Antibody replacements against a NifU C-terminal domain protein

This site asked an antibody to accommodate opposite charges close together. Arginines lay among acidic side chains on the target's strands and loops, beside a helical surface that mixed glutamates with nonpolar groups. Covering such a surface costs charged groups their water, and a binder has to offer them something in return. The target was the NIF system FeS cluster assembly NifU C-terminal domain-containing protein from Eubacteriales, possibly only one domain of it. Every structure and binding outcome here came from prediction, and nothing was measured.

Target sequence: MTEELRKIEAVLDEKVRPALRAHGGEIEIDRLEDGVLYVKLLGQCAGCPSADLTNETIVEAELVKALPELVRRAAVVQTVSDELWEQAKKLLREHHL

Starting antibody Fv: VH: EVKLVESGGGLVKPGGSLKLSCAASGFIFGDYDMSWVRQTADKRLEWVASIFGLVNIEYSGSVKGRFTISRDIARNILYLQMSSLRSEDTAMYYCARGDIEPRSLDYWGQGTLVTVSA VL: DVVVTQTPLSLPVSLGDQASISCRSSQSIVSSNGNTFLEWYLQKPGQSPKLLIYKVSNRFSGVPDRFSGSGSGTDFTLKISRVEAEDLGVYYCFQEYKNPYTFGGGTKLEIK

Predicted complex (target, then binder):
Amino acid sequence: MTEELRKIEAVLDEKVRPALRAHGGEIEIDRLEDGVLYVKLLGQCAGCPSADLTNETIVEAELVKALPELVRRAAVVQTVSDELWEQAKKLLREHHL
Amino acid sequence: EVKLVESGGGLVKPGGSLKLSCAASGFIFGDYDMSWVRQTADKRLEWVASIFGLVNIEYSGSVKGRFTISRDIARNILYLQMSSLRSEDTAMYYCARGDIEPRSLDYWGQGTLVTVSA
Amino acid sequence: DVVVTQTPLSLPVSLGDQASISCRSSQSIVSSNGNTFLEWYLQKPGQSPKLLIYKVSNRFSGVPDRFSGSGSGTDFTLKISRVEAEDLGVYYCFQEYKNPYTFGGGTKLEIK
Repeated sequence: MTEELRKIEAVLDEKVRPALRAHGGEIEIDRLEDGVLYVKLLGQCAGCPSADLTNETIVEAELVKALPELVRRAAVVQTVSDELWEQAKKLLREHHL
Repeated sequence: EVKLVESGGGLVKPGGSLKLSCAASGFIFGDYDMSWVRQTADKRLEWVASIFGLVNIEYSGSVKGRFTISRDIARNILYLQMSSLRSEDTAMYYCARGDIEPRSLDYWGQGTLVTVSA
Repeated sequence: DVVVTQTPLSLPVSLGDQASISCRSSQSIVSSNGNTFLEWYLQKPGQSPKLLIYKVSNRFSGVPDRFSGSGSGTDFTLKISRVEAEDLGVYYCFQEYKNPYTFGGGTKLEIK
């Protein structure tokens, strides 16, 4: 684990994981690449587009606030095809779900 | 497919305010970075402001404190609220979509003209 | 600020000629991963800019293979192997690494 990833893990432990665990969720770092933090959202409602969008927003906001020199944005890594996931997220946003 | 349409440009006096809109379609708005880029009469391009991801906002130094970038995710609309306008803000304002991997401004709108003149 | 300087400002060519446009950054735009966020755009008369090349040398979808980008560090080049009439316009390089993200001053490609 690089020093950069250790700093990110510390922020996740302090600012993000308590809120996720309160709703049965969990987060793993997939990778950090050129300021993009790729994460996997796990546990209850994992893979649910509305829950994942909310959690992605929290992760991004906390990491950008705490580590602006390391993290520019977050992105959720999916196990379904990216095309299918994009279609599902589009439908939820268009119908306010 | 991907379509960006700017609106809200016009003539405004120095010190005035104007709100630009960019209607987006053909993609999931929150999954891309969004930017405003302006072009002055001498054809120079200047990056103005961006939203990276969902919440991370950056401004060029020339507009910081005067302009506010925002968006309505439900309606797929990007905004640029401009205040304390100056003559050097006169430009064609483009909105552009930013892909994150690869990083690029891969689609641009047609632009909306802002003229700041006494 | 990263200053990006393009040369030449105007480039008159005949159809079928090779064209070469230079872009130089005042400091390195290479990330710790070795990625270089240098892009090329074409603005045809009356149109908005369009992406040609990203990350120095990768052609965007639909861009003809007569366009090629190269370079490293602070020195970058866009080449057009055989200029066609539709290539007319202003070419811009753009660094998207460090705020403020900056465009070159443009190179007007003109057909003689």

H: and L: mark the antibody's heavy and light chains, and residues without a prefix belong to the target. Numbering runs sequentially along each chain and follows no antibody scheme. Each mutant was built on and compared with the reference, the best design up to that point.

The first mutant had arginine in place of H:Tyr32, threonine in place of H:Leu54 and proline in place of L:Asn35. The CDR-H1 tyrosine had grazed Arg73. The CDR-H2 leucine had lain against Leu53, Glu56 and Thr57, its backbone hydrogen-bonded to Glu60, and the CDR-L1 asparagine had hydrogen-bonded to Asp34. The complex was predicted to form far less readily, and the starting design remained the reference. No reliable binding geometry emerged. Charge repulsion near Arg73, reduced helix packing or the loss of a hydrogen-bond donor could each have contributed.

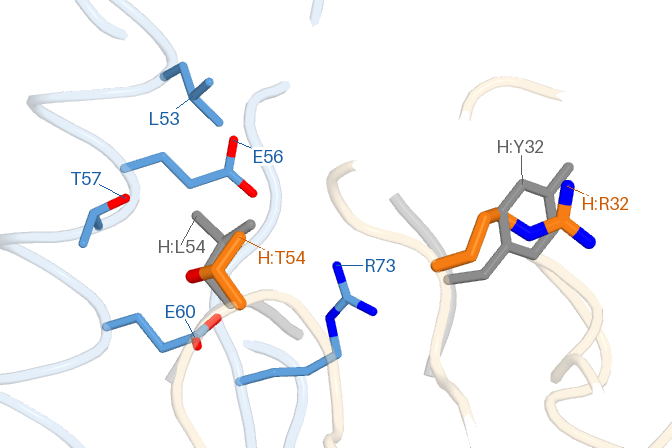
Threonine at H:54 and arginine at H:32, overlaid on the reference pose near Leu53, Glu56, Thr57, Glu60 and Arg73, with old side chains gray, new ones orange and target residues blue. The close-ups each come from a single predicted structure, whose polar contacts are dashed; the text goes by what most predictions agree on, which may be fewer bonds.

Lysine in place of H:Gly30 added a side chain where CDR-H1 had only skimmed Arg73 and Arg93. Predicted binding far surpassed that of the reference, and this mutant took over the role. The lysine formed a salt bridge with Glu56, while bridges from H:Asp31 to Lys89 and from H:Asp33 to Arg72 disappeared. A long, positive side chain reaching the acidic helix probably outweighed those losses.

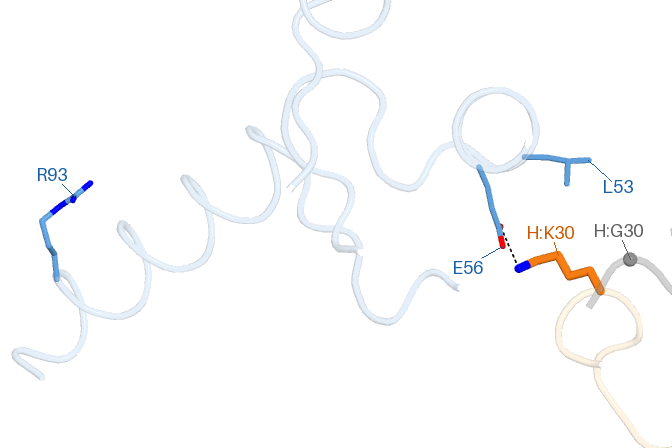
Lysine in place of H:Gly30, with Leu53, Glu56 and Arg93.

Leucine in place of H:Asp33 was evaluated with valine in place of H:Ile100. The CDR-H1 aspartate had paired with Arg73, and the CDR-H3 isoleucine had rested on Val36 and Arg73. The result was a much looser predicted binder, which was discarded. It could not be placed on the target with confidence, perhaps because Arg73 lost its countercharge and some nonpolar cover at once.

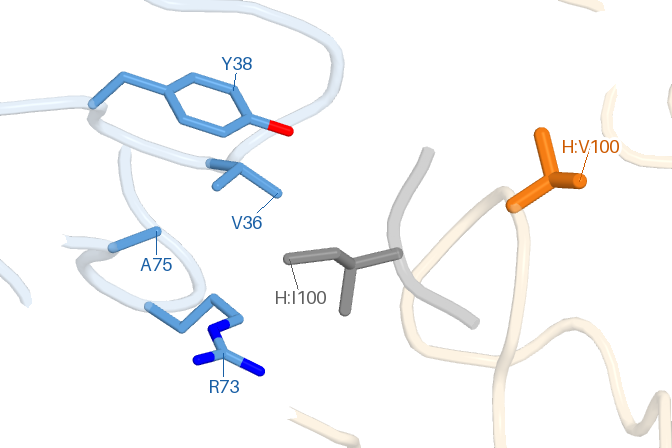
Valine in place of H:Ile100, overlaid on the reference pose beside Val36, Tyr38, Arg73 and Ala75.

Another mutant combined glutamate in place of H:Asp33, methionine in place of H:Phe52 and glutamine in place of H:Gly53. Next to the aspartate's bridge to Arg73, the CDR-H2 phenylalanine had lain against Arg72 and the glycine had brushed Glu60 and Arg73. These replacements were expected to make binding much weaker and were dropped. The model found no dependable arrangement. Keeping the negative charge was not enough here, although the missing ring or crowding at the former glycine might have been responsible.

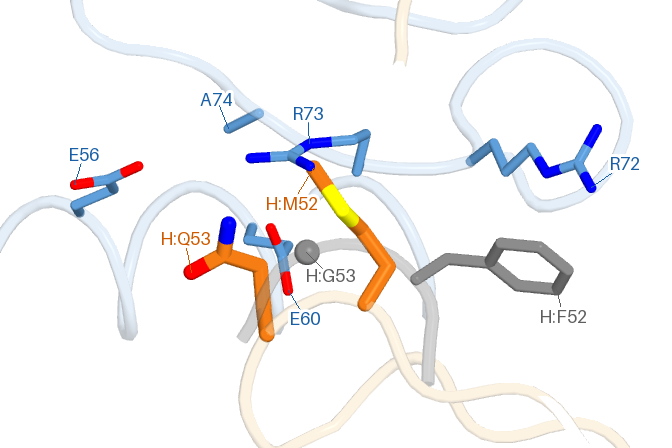
Methionine at H:52 and glutamine at H:53, overlaid on the reference pose near Glu56, Glu60, Arg72 and Arg73.

Arginine in place of H:Phe52 came with threonine in place of H:Arg103 and lysine in place of L:Asn33. The phenylalanine and the CDR-H3 arginine had both pressed against Arg72, the latter despite their like charges. H:Arg103 had also hydrogen-bonded to the backbone of Asp34, a residue that the CDR-L1 asparagine bonded to as well. The complex was predicted to form much less readily, so the reference stood. Its geometry was uncertain. Disturbing the groups around Arg72 was a plausible cause, though no single replacement could be blamed.

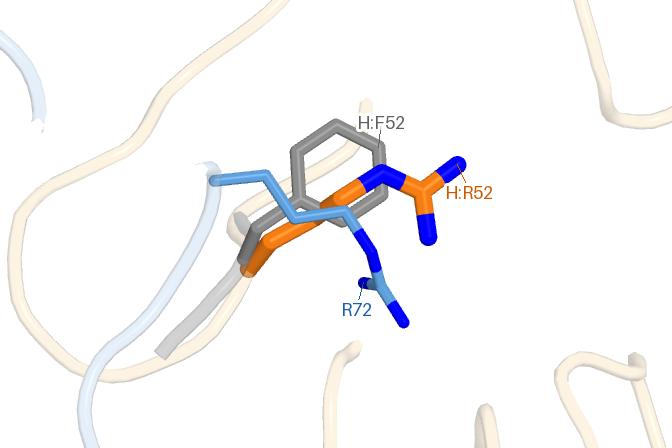
Arginine in place of H:Phe52, with Arg72.

Glutamine in place of H:Phe52 was paired with arginine in place of L:Tyr101, a CDR-L3 residue at the fringe of Arg72, which the phenylalanine had covered. Predicted binding trailed the reference by a wide margin, and neither was kept. The glutamine still lay against Arg72 and added a hydrogen bond, while the new arginine found no lasting partner. H:Asp33 regained Arg72, and H:Glu101 lost a salt bridge to Arg31. An aromatic face may suit the flat guanidinium group better than an amide does, but the added positive charge could also have hurt.

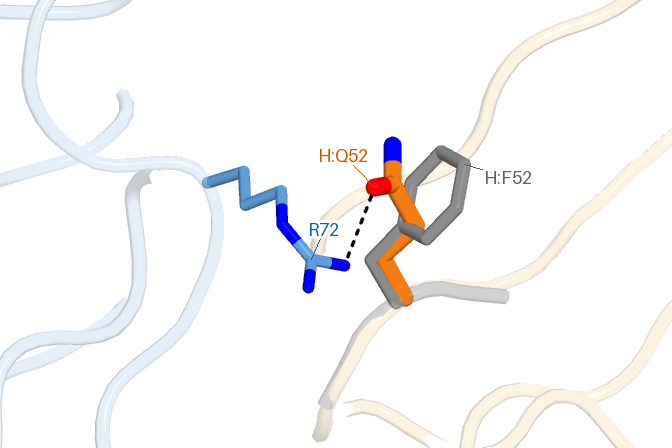
Glutamine in place of H:Phe52, with Arg72.

Leucine in place of H:Asp33, the partner of Arg73, was then evaluated alone. It gave a far looser predicted binder and was set aside. With no trustworthy pose remaining, this replacement was sufficient to disrupt the modelled complex. Leucine has roughly aspartate's shape without its charge, which suggested that the arginine needed a carboxylate here.

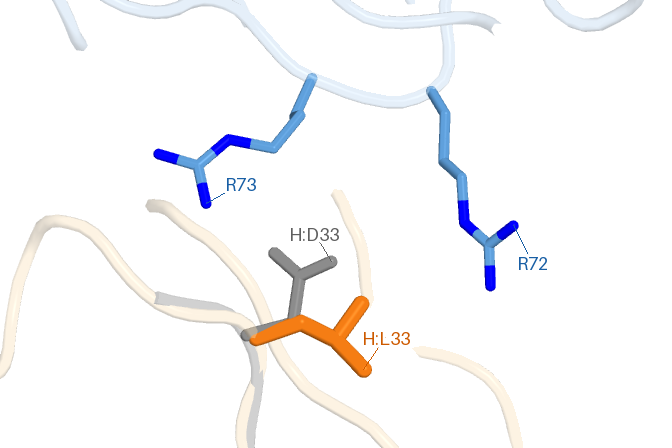
Leucine in place of H:Asp33, overlaid on the reference pose beside Arg72 and Arg73.

Isoleucine in place of H:Asp33 and glutamine in place of H:Leu54 altered both the Arg73 partner and the residue lying on Leu53, Glu56 and Thr57. Together they were expected to weaken binding greatly, and the reference was unchanged. No convincing complex was found. Another nonpolar residue at H:33 could have explained this, leaving the glutamine's own effect unknown.

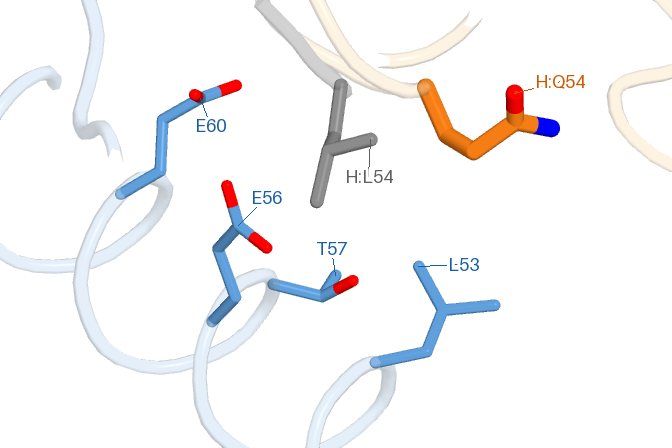
Glutamine in place of H:Leu54, overlaid on the reference pose near Leu53, Glu56, Thr57 and Glu60.

Tryptophan in place of both H:Leu54 and H:Ile100 enlarged the side chains facing the helix and the Val36–Arg73 patch, respectively. The complex was predicted to form far less readily, and the pair was rejected. Yet H:Trp54 kept the leucine's contacts, packed against Glu60 and hydrogen-bonded to Glu56, while H:Trp100 added packing and a hydrogen bond with Tyr38. These contacts did not explain the loss, though the bulky rings may have strained the fit.

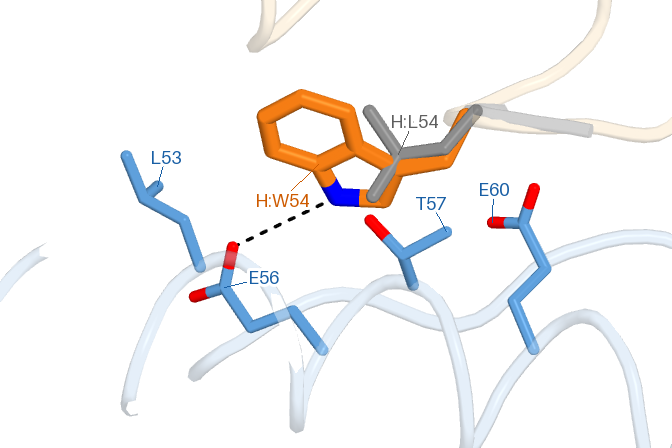
Tryptophan in place of H:Leu54, with Leu53, Glu56, Thr57 and Glu60.

Proline in place of H:Asn56 accompanied asparagine in place of L:Lys55. The CDR-H2 asparagine had touched Val64 and hydrogen-bonded to the backbone of Arg72, whereas the CDR-L2 lysine had no persistent contact. Modelled binding fell far behind the reference, which was retained. The pose was unresolved. Proline was the likelier cause, since it cannot donate a hydrogen bond and restricts the backbone, but it was not tested alone.

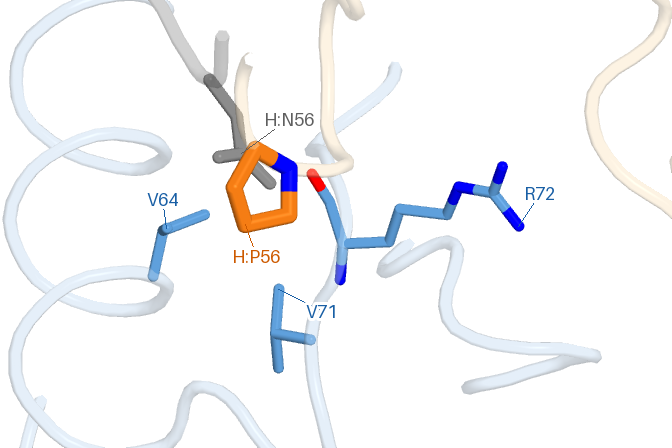
Proline in place of H:Asn56, overlaid on the reference pose near Val64, Val71 and Arg72.

Histidine in place of H:Val55 changed a CDR-H2 residue that had nestled against Glu60 and Ala61, with a backbone hydrogen bond to Glu60. The mutant was a much looser predicted binder and went no further. It had no well-defined position on the target. The larger, more polar ring probably did not fit where the loop ran close to the helix.

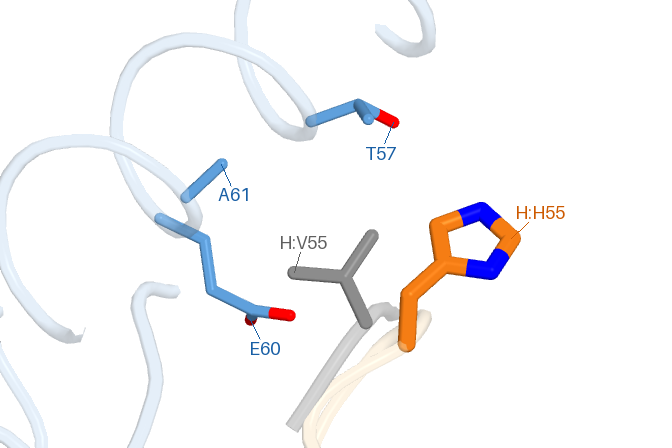
Histidine in place of H:Val55, with Thr57, Glu60 and Ala61.

Aspartate in place of H:Pro102, a CDR-H3 residue with no regular target contact, was combined with lysine in place of L:Asn33, which had hydrogen-bonded to Asp34. The pair was expected to make binding tighter and entered the reference. The lysine lay against Asp34 and reached Glu4 for a salt bridge, while the aspartate stayed clear of the target. That charge pairing offered the simplest explanation, although an effect of the aspartate on loop shape could not be excluded. The same lysine had appeared in the poorly ranked mutant that also changed H:Phe52 and H:Arg103, so its neighbors in a design mattered.

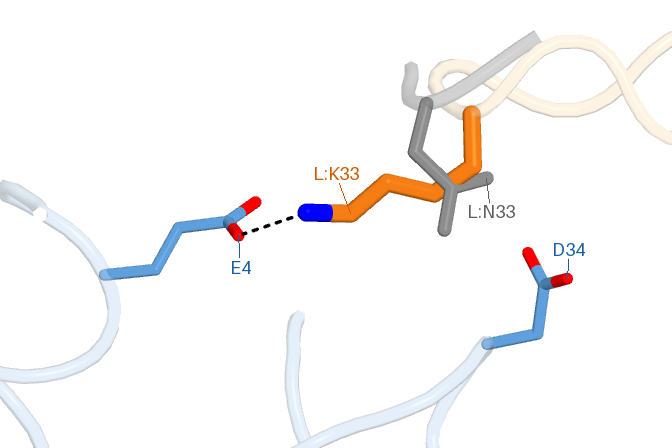
Lysine in place of L:Asn33, with Glu4 and Asp34.

Isoleucine in place of L:Asn35 put a hydrocarbon where an amide had hydrogen-bonded to Asp34. The complex was predicted to form less readily, and the asparagine stayed. Isoleucine hardly reached Asp34, and L:Ser31 and L:Lys33 lost their contacts with it too. A new salt bridge from L:Lys55 to Asp34 apparently did not make up for the disturbed CDR-L1 network.

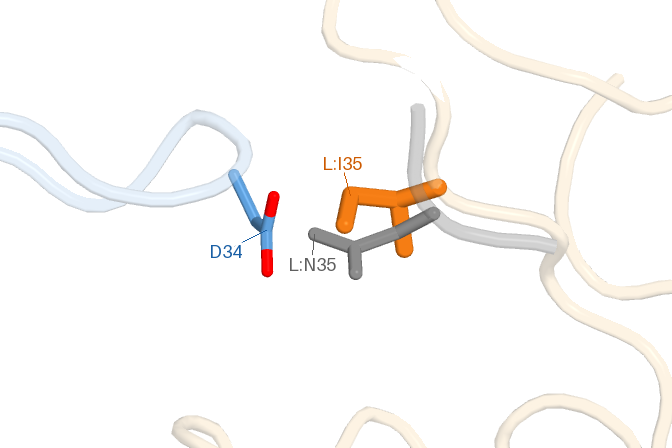
Isoleucine in place of L:Asn35, with Asp34.

Glutamine in place of H:Gly98 and aspartate in place of H:Ser104 changed CDR-H3 positions that had not consistently touched the target. Predicted binding resembled that of the reference, which was left as it was. The glutamine only grazed Arg72 and the aspartate found no partner, consistent with positions peripheral to the interface.

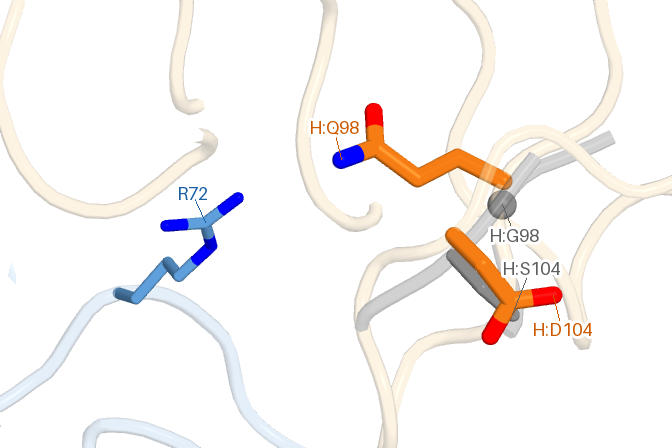
Glutamine at H:98 and aspartate at H:104, with Arg72.

Serine in place of L:Tyr101 removed a ring that had made glancing contact with Arg72. The mutant was predicted to be about as tight a binder as the reference and was not adopted. Serine made no stable contact, H:Asp33 regained Arg72, and H:Glu101 lost Arg31. The ring seemed dispensable.

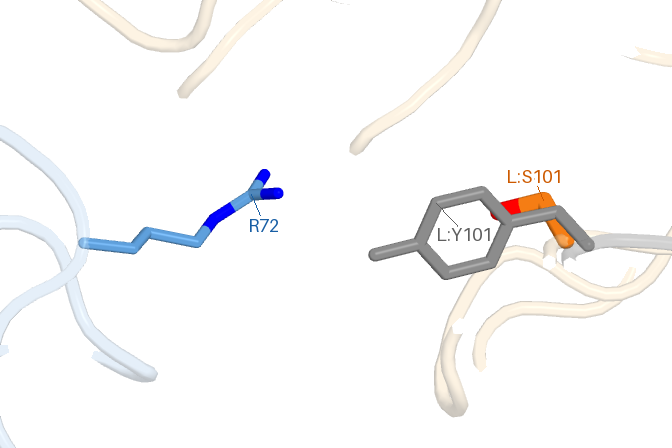
Serine in place of L:Tyr101, with Arg72.

Asparagine in place of H:Asp31, in CDR-H1 at the edge of Arg73, was tried with glutamine in place of H:Gly98 and aspartate in place of H:Ser104, both previously out of contact. Binding was expected to be essentially no different, and the reference held. The asparagine still only brushed Arg73, and the other two remained apart from the target. Again H:Asp33 gained Arg72 as H:Glu101 lost Arg31. The charge at H:31 appeared to contribute little.

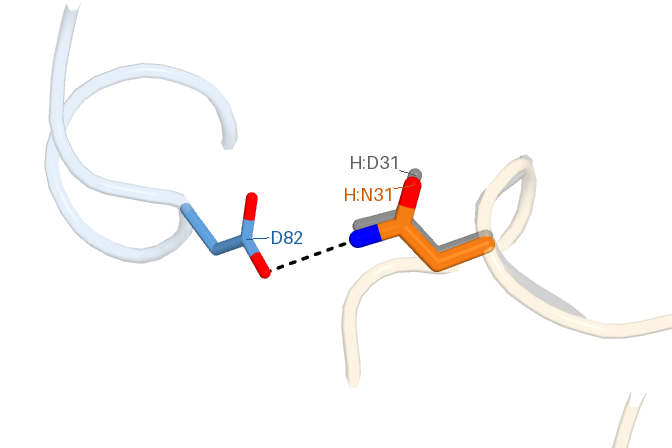
Asparagine in place of H:Asp31 near Asp82, with the reference overlaid on the mutant's pose.

Glutamine in place of H:Gly98 and serine in place of L:Tyr101 were then joined by isoleucine in place of L:Pro100 in CDR-L3. Of the old residues, only the tyrosine had touched the target, lightly, at Arg72. The complex was predicted to form more readily, and all three were carried forward. The glutamine skimmed Arg72 and neither light-chain residue made a lasting contact. Elsewhere, H:Arg103 gained a salt bridge to Asp34 and H:Asp33 one to Arg72, while H:Glu101 lost Arg31 and approached the like-charged Glu33. The benefit was probably indirect. Removing the proline may have let the loops settle differently, but that replacement was never isolated.

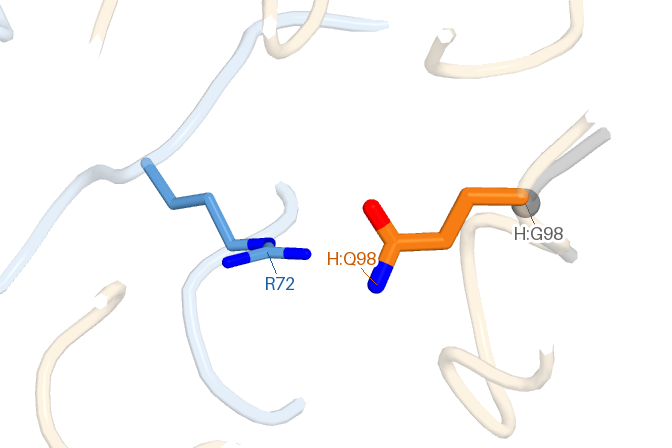
Glutamine in place of H:Gly98, with Arg72.

Asparagine in place of H:Asp31, which grazed Arg73, and aspartate in place of the noncontacting H:Ser104 were tried on this reference. Predicted binding roughly matched it, and neither was kept. Their contacts were unchanged, again suggesting tolerant positions.

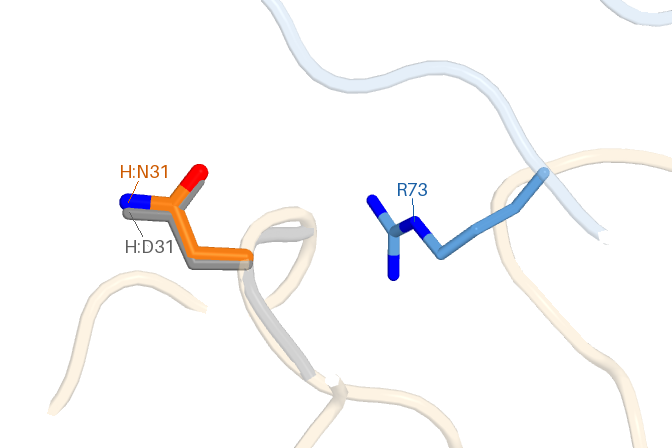
Asparagine in place of H:Asp31, with Arg73.

The best design overall therefore carried H:Lys30, H:Gln98, H:Asp102, L:Lys33, L:Ile100 and L:Ser101. It had a confidently modelled interface and was predicted to bind far better than the starting antibody.

Final antibody Fv: VH: EVKLVESGGGLVKPGGSLKLSCAASGFIFKDYDMSWVRQTADKRLEWVASIFGLVNIEYSGSVKGRFTISRDIARNILYLQMSSLRSEDTAMYYCARQDIEDRSLDYWGQGTLVTVSA VL: DVVVTQTPLSLPVSLGDQASISCRSSQSIVSSKGNTFLEWYLQKPGQSPKLLIYKVSNRFSGVPDRFSGSGSGTDFTLKISRVEAEDLGVYYCFQEYKNISTFGGGTKLEIK

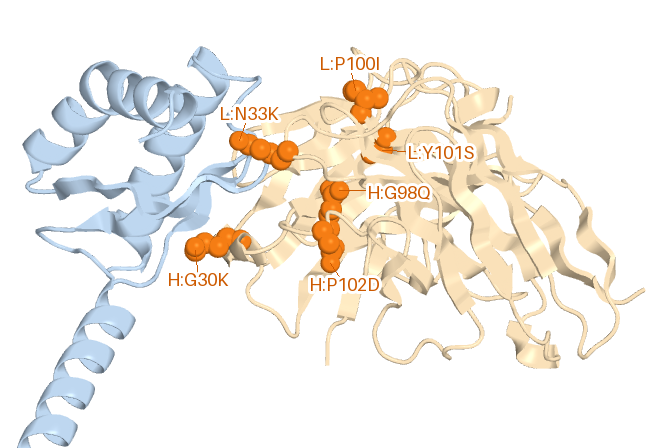
The whole final complex, with the target pale blue, the binder pale orange and side chains that differ from the start as orange spheres.

The predictions favored a binder that met Arg72 and Arg73 with aspartate at H:33. In the final model, H:Phe52 and H:Arg103 lay against Arg72, L:Glu96 and L:Asn99 gave it further polar partners, and H:Ile100 covered Arg73. Along the helix, the models favored compact nonpolar side chains at H:54 and H:55, whose backbones bonded to Glu60, followed by asparagine at H:56. Asp34 was best served by hydrogen-bond donors at L:31 and L:35, with L:Phe37 alongside and H:Arg103 as a countercharge. Lysines reaching outlying glutamates were favored too, most clearly from H:30 to Glu56 and, less cleanly shown, from L:33 to Glu4.

The clearest things to avoid were leucine at H:33, histidine at H:55 and isoleucine at L:35, each of which lowered predicted binding alone. Every mutant that altered H:52, H:54, H:56, H:100 or H:103 also fared badly, though always with other replacements present, and extra contacts from tryptophans brought no predicted benefit. H:31, H:98, H:104 and L:101 tolerated modest polar substitutions and seemed to carry little of the interface themselves.